# Tuning a minibinder against the ribonuclease VapC

A methionine sat in the middle of this site on VapC, a ribonuclease from Actinomycetes, with a tyrosine, leucines, a histidine and an aspartate around it. The binder was a 65-residue miniprotein with three helices. All structures and binding effects here were computed, and would need experiments to confirm them.

Target sequence: MILVLDASAAAEVLIGSQRGRAAADLIADADLYAPQHLAVEVMSVLRGWVLGSEITAERARTALIHLEQLDIHWMDVPPLLDAAWTLRNSISAYDAVYVALAEALDCRVVTFDRRLARASSRCIVP

Starting binder: RSVRFIEDPGELQNVVKLYARQVGLDEDDLLDESVRRYGEEKLEDLTVEQLQEFAAALRAERRAR

Folding the sequences together gives this model.
């Protein structure tokens, strides 16, 4: 089973939150794909949690190390831009790349972002 | 690995097409490459093993500079 993983789901999986464990169960046997900017977005989510005192810097650093271990197939963004552009009226630029990738693979996007889930039927919320 | 474990021909064809775009091949280029490598004009005519090898080769080409 092929799945696209977005930053909201990836960050929760990496820190082992309750809903992160639900997402981890969903993706356990999946072949994971993501655009390369996922890495920066995950770092941004973790940074926000550290600055908000929700997790320690040490826990965030460990989560970043574990991102490398998820065995994600990392996709270059420029080749996805034509497909992502077609979504411009309903989906933000960053999110459109995830949906475009899922369209190319004819698969779902694993996310906790409810705005994205409302905008695209490709989304699955664990 | 992850491509090697995919056995569904439709999923493998999608993976092959995705990696082709990642390396700058259009559809005509991809089908020409399929003919060159496997003698088949259509991805649907490739075996699961050929599709797995094709995906792995295109993935390796993307990593090369």

In the starting model, the binder's helix 1 laid Leu18, Tyr19 and Gln22 against target Met75, while helix 3 reached the stretch from target His73 to Asp76. Each candidate was made from, and compared with, the best design so far, which I call the template.

## Helices 1 and 3 at the edges of the site

The first candidate, E11D, was predicted to perform like the template. Binder Glu11, on helix 1, rested against target Ile2, and aspartate kept both that contact and the charge despite being one carbon shorter. The mutation was not kept.

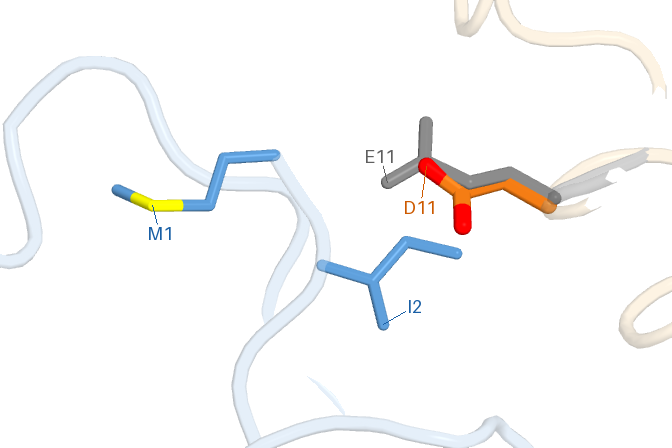
E11D beside target Met1 and Ile2, with the old side chain in gray, the new one in orange and target residues in blue. In every panel, a dashed line is a polar contact in that particular model; the text follows the consensus of the predictions, so the two can differ.

For the R59K and R62F candidate, predicted binding improved, and it became the template. On helix 3, Lys59 hydrogen-bonded to target His73, where arginine had only packed. Binder position 62 traded a salt bridge to target Asp76 and a hydrogen bond to the Trp74 backbone for packing against Met75 and Asp76. Binder Glu11 and Asn14 also gained hydrogen bonds to the target backbone. An aromatic ring plausibly suited the methionine, but neither mutation was tested alone.

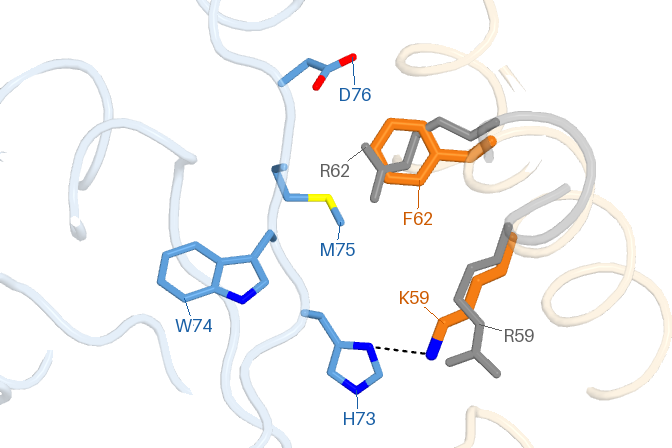
R62F and R59K with target His73, Trp74, Met75 and Asp76.

Against the target, the R21L form was computed to perform better than the template, and was carried forward. Arg21 on helix 1 had only grazed target Pro79 and Ala104, whereas leucine settled against Pro79. A compact hydrocarbon probably matched the nonpolar proline ring better than a long, charged side chain.

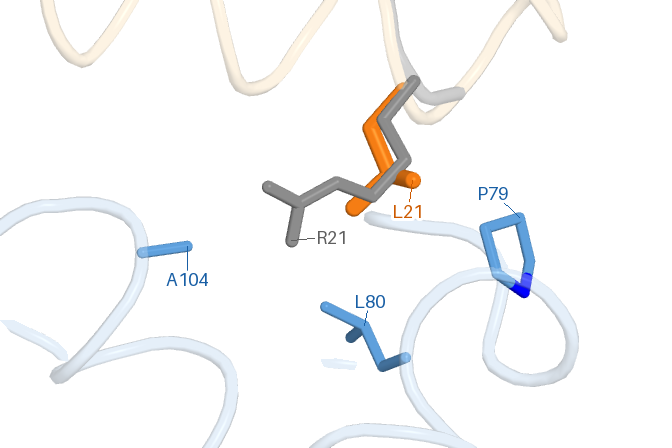
R21L near target Pro79, Leu80 and Ala104.

Set against Q22L with F62I, the template was expected to be by far the better binder, and it stayed. Binder Gln22 and Phe62 had both lain against target Met75 and Asp76, with Gln22 also hydrogen-bonding to the Asp76 backbone. Leucine's side chain cannot make that bond, and isoleucine lacks the ring's reach. The candidate could not be placed reliably on the target, and this pair alone could not apportion the blame.

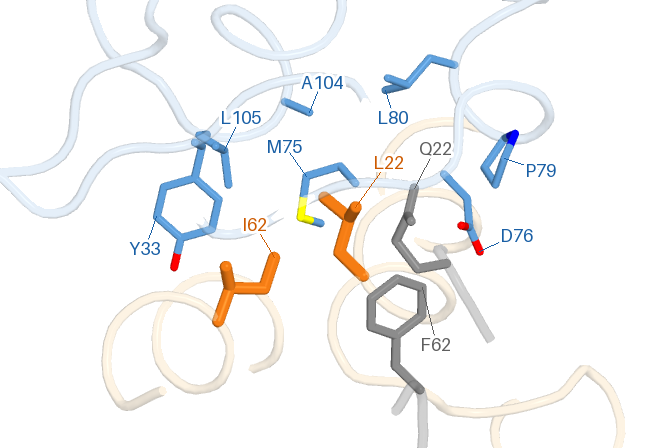
Q22L and F62I amid target residues including Tyr33, Met75, Asp76 and Pro79.

Predicted affinity for E11D, retried on the updated template, showed no real change. Either acid lay against target Ile2, suggesting that the extra carbon mattered little. The binder retained Glu11.

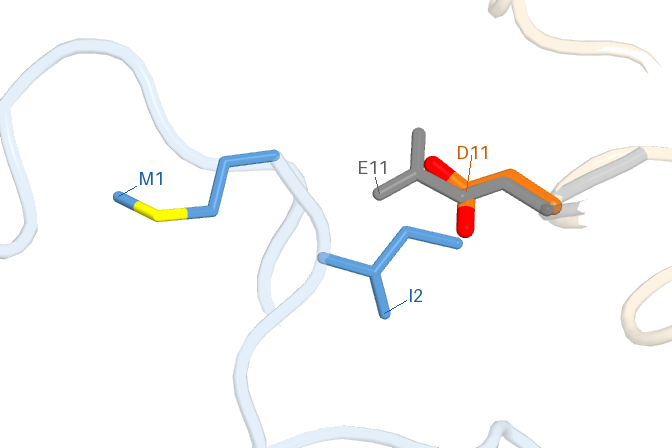
E11D next to target Met1 and Ile2.

## Along the target strand at His73 and Met75

The K59E mutation was predicted to leave the binder better able to bind, and it joined the template. Lys59 had hydrogen-bonded to target His73, which glutamate hardly reached. Elsewhere, binder Arg1 gained a salt bridge to target Asp31, while binder Ile6 left target Ile2 and Asp31. The local contacts did not explain the gain, though the rearranged N-terminal loop may have contributed.

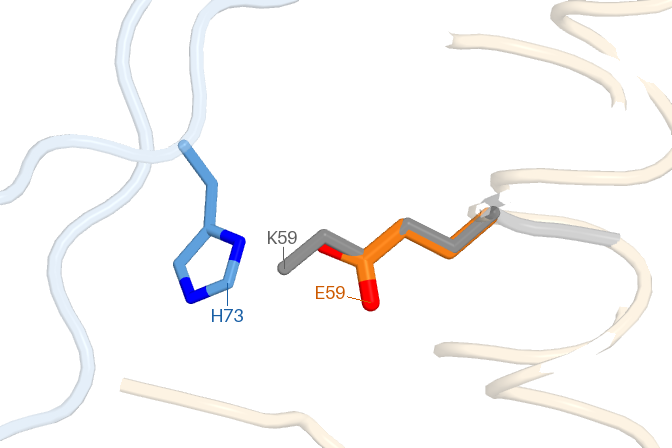
K59E beside target His73.

With E11H and Q22Y, the modelled binder fell far short of the template and was dropped. His11 still touched target Ile2 but lost glutamate's hydrogen bond to its backbone. Tyr22 kept glutamine's contacts and added target Pro79, binder Ile6 regained its packing, and binder Arg63 bonded to the target Trp74 backbone. However, binder Tyr19 lost its hydrogen bond to target His73. The added contacts apparently did not offset the disruption, whichever mutation caused it.

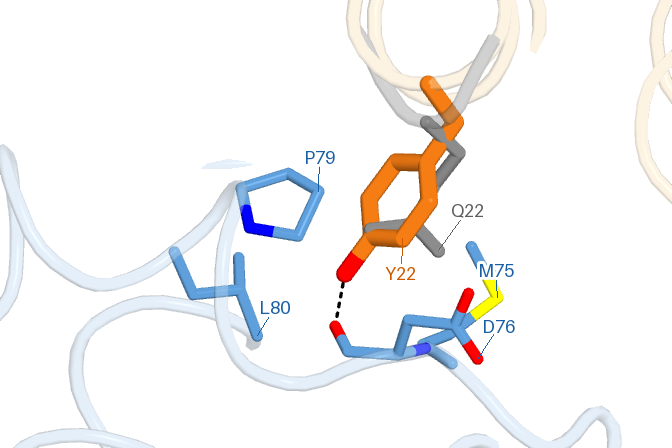
Q22Y with target Met75, Asp76, Pro79 and Leu80.

For the F62V candidate, predicted binding deteriorated. Phenylalanine had covered target Met75 and Asp76, but valine made no lasting target contact, although binder Ile6 returned to target Asp31. Position 62 seemed to need reach as well as hydrophobicity, and Phe62 stayed.

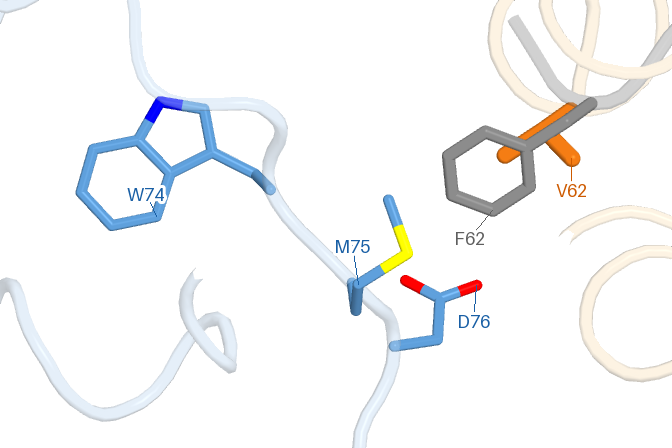
F62V alongside target Trp74, Met75 and Asp76.

## The middle and end of helix 1

The form carrying L18W and R63T performed far worse than the template in the predictions, and was set aside. Binder Leu18 had nestled among target Tyr33, Met75, Leu101 and Leu105, while binder Arg63 had only brushed target His73. No dependable bound arrangement emerged. Tryptophan may have been too bulky for that hydrophobic pocket, but its effect was not separated from that of R63T.

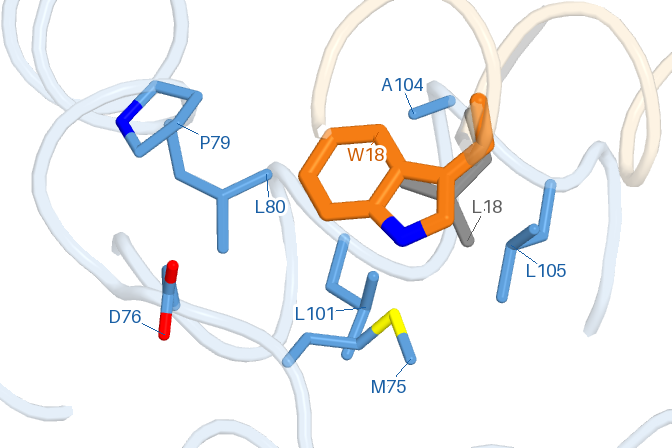
L18W among target residues including Met75, Leu101, Ala104 and Leu105.

Had R1K and Q22R been adopted, the binder would have been far weaker by prediction. Binder Arg1 had packed and formed a salt bridge with target Asp31, and its backbone had bonded to target His73. Lysine preserved that charge, whereas Arg22 put a longer, charged group where a neutral amide had met the target Asp76 backbone. The latter looked more disruptive, but the complex was too uncertain to show it.

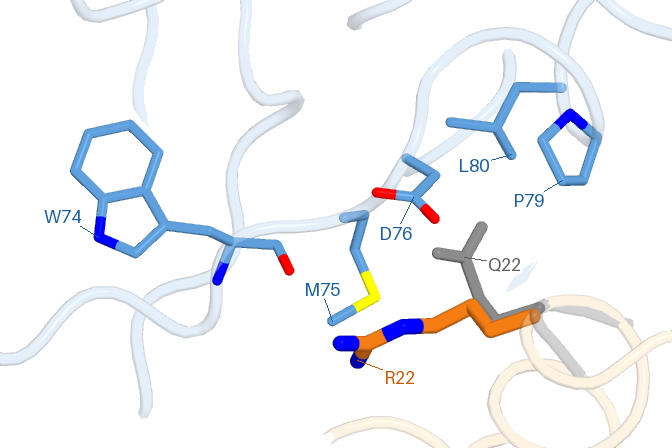
Q22R, laid onto the earlier design's pose, near target Trp74, Met75, Asp76, Pro79 and Leu80.

Computed affinity for Q22L alone showed a steep decline from the template, so Gln22 stayed. Again the binder found no convincing position, which showed that this mutation could do the damage without F62I. Leucine is close to glutamine in size, so the likely cost was losing the amide that bonded to the target Asp76 backbone.

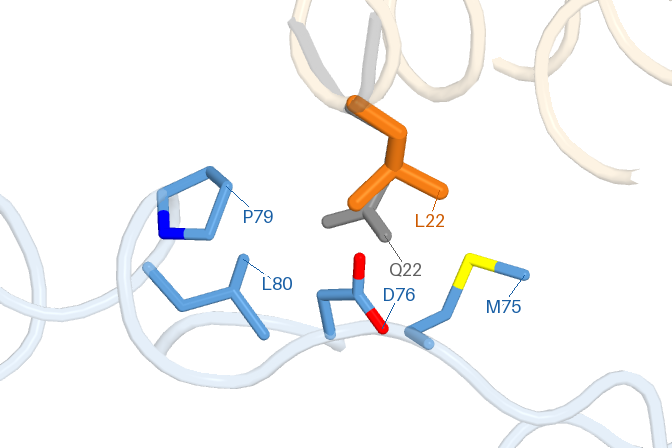
Q22L, superimposed on the earlier design's pose, with target Met75, Asp76, Pro79 and Leu80.

## Facing target Ile2 and Tyr33

The E11Y mutation was expected to leave the binder much less able to bind, and was not kept. Tyrosine still lay against target Ile2 but lacked glutamate's hydrogen bond to its backbone, and binder Tyr19 lost its packing on target Tyr33. Since aspartate had been tolerated without that bond, ring bulk or the lost negative charge seemed the likelier cause.

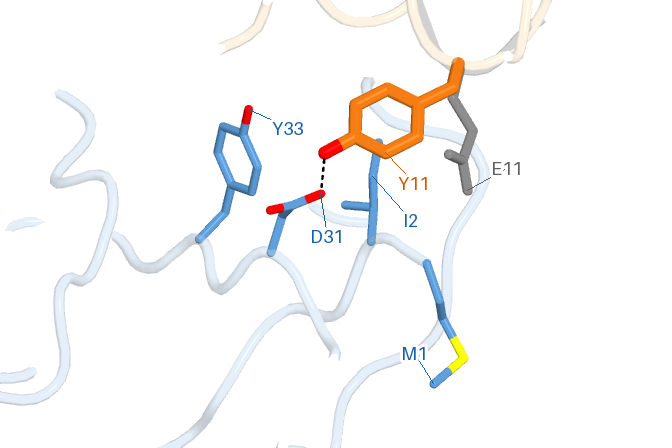
E11Y with target Met1, Ile2, Asp31 and Tyr33.

With E11D and L31R together, the binder was predicted to outperform the template, and both were carried forward. Asp11 stayed against target Ile2 without the backbone hydrogen bond, and binder position 31, on helix 2, had no persistent target contact as either leucine or arginine. E11D had been neutral on earlier templates, which hinted at L31R or the combination, but the contacts offered no explanation.

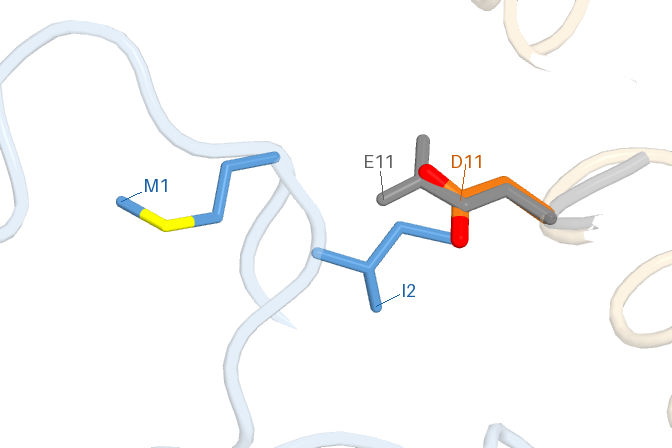
E11D shown with target Met1 and Ile2.

For the Y19F candidate, modelled binding weakened, and the template kept Tyr19. Phenylalanine preserved the packing against target Tyr33 and Met75 but lost the hydrogen bond to target His73. Only the hydroxyl had been removed, so that bond was the probable difference.

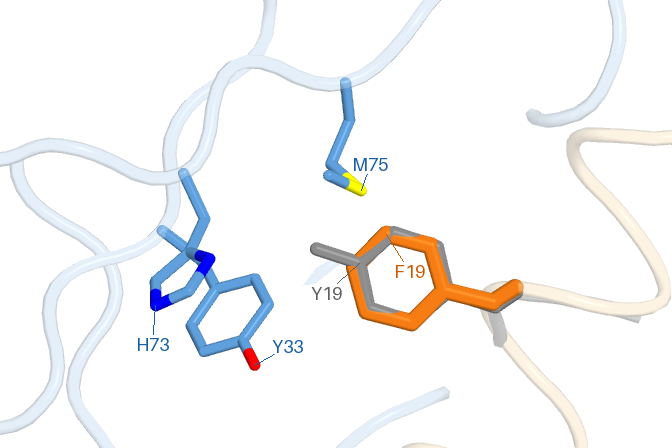
Y19F among target Tyr33, His73 and Met75.

Against the target, Y19F combined with R65Q was also computed to perform worse, and neither was kept. Phe19 again packed without bonding to target His73, and Gln65, at the binder's C-terminus, gave up arginine's salt bridge to target Asp76. Because Y19F had been unfavorable alone, the value of that salt bridge remained unclear.

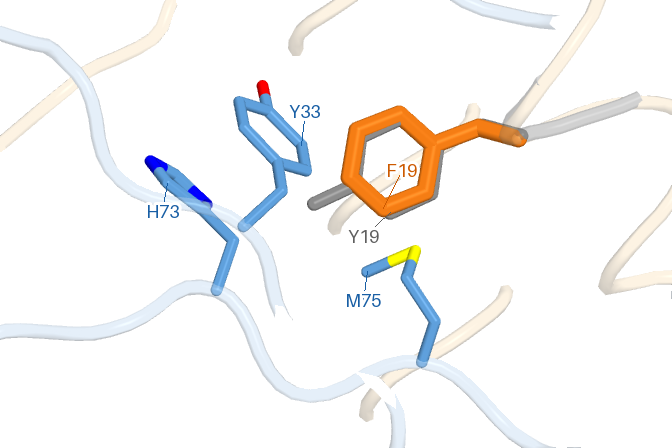
Y19F in the double mutant, with target Tyr33, His73 and Met75.

Compared with D11F plus V15L, the template was expected to bind far better, and it was retained. Phe11 still touched target Ile2, and Leu15 pressed on target Tyr33, which valine had only skimmed. Yet binder Tyr19 lost its hydrogen bond to target His73, and the binder's Arg1 backbone lost its bonds to target Asp71 and His73. Extra bulk at either position may have shifted the binder.

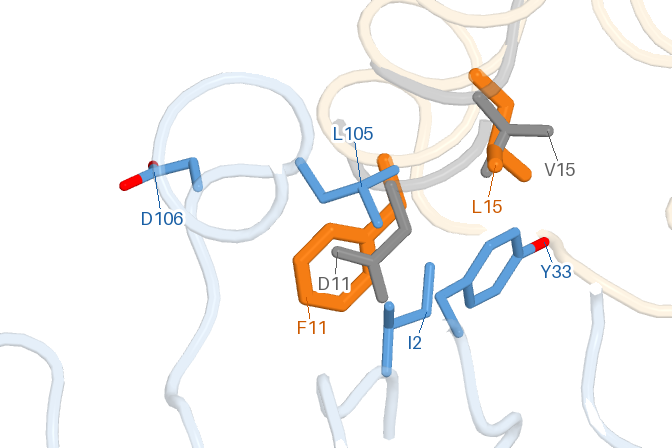
V15L and D11F with target Ile2, Tyr33, Leu105 and Asp106.

## The interface as a whole

The best design was the template formed by adding E11D and L31R. It carried E11D, R21L, L31R, R59E and R62F relative to the start, and was predicted to bind far better, with a confidently modelled interface.

Final binder: RSVRFIEDPGDLQNVVKLYALQVGLDEDDLRDESVRRYGEEKLEDLTVEQLQEFAAALEAEFRAR

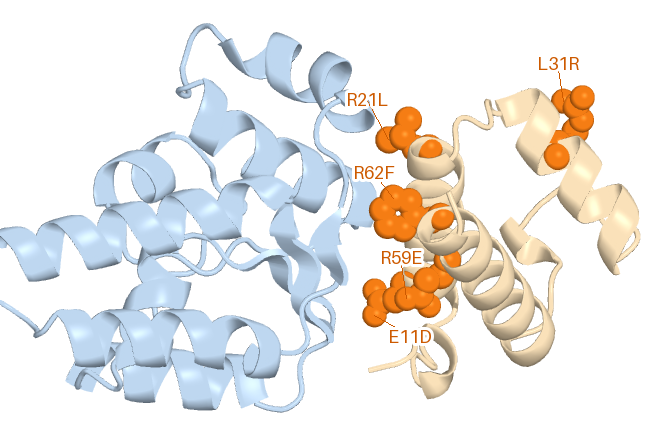
The final complex, with the target in pale blue, the binder in pale orange and side chains that differ from the start as orange spheres.

The predictions favored a binder that covered the hydrophobic patch around target Met75 and hydrogen-bonded on either side of it. On helix 1, that meant Leu18 in the pocket of target Tyr33, Met75, Leu101 and Leu105, Tyr19 with its hydroxyl on target His73, and Gln22 with its amide on the target Asp76 backbone. Leucine at binder position 21 suited target Pro79, and position 62 favored a ring that could reach Met75.

At the edges, the models preferred an acid at binder position 11 and glutamate over lysine at 59. Binder Arg1 and Arg65 paired with target Asp31 and Asp76, and binder Asn14 bonded to the target Leu105 backbone, though none was varied alone. The changes to avoid, by prediction, were aromatic rings at binder position 11, replacing Gln22, removing the Tyr19 hydroxyl and shrinking Phe62. Added bulk at 15 or 18 also looked risky, on the evidence of paired mutations only.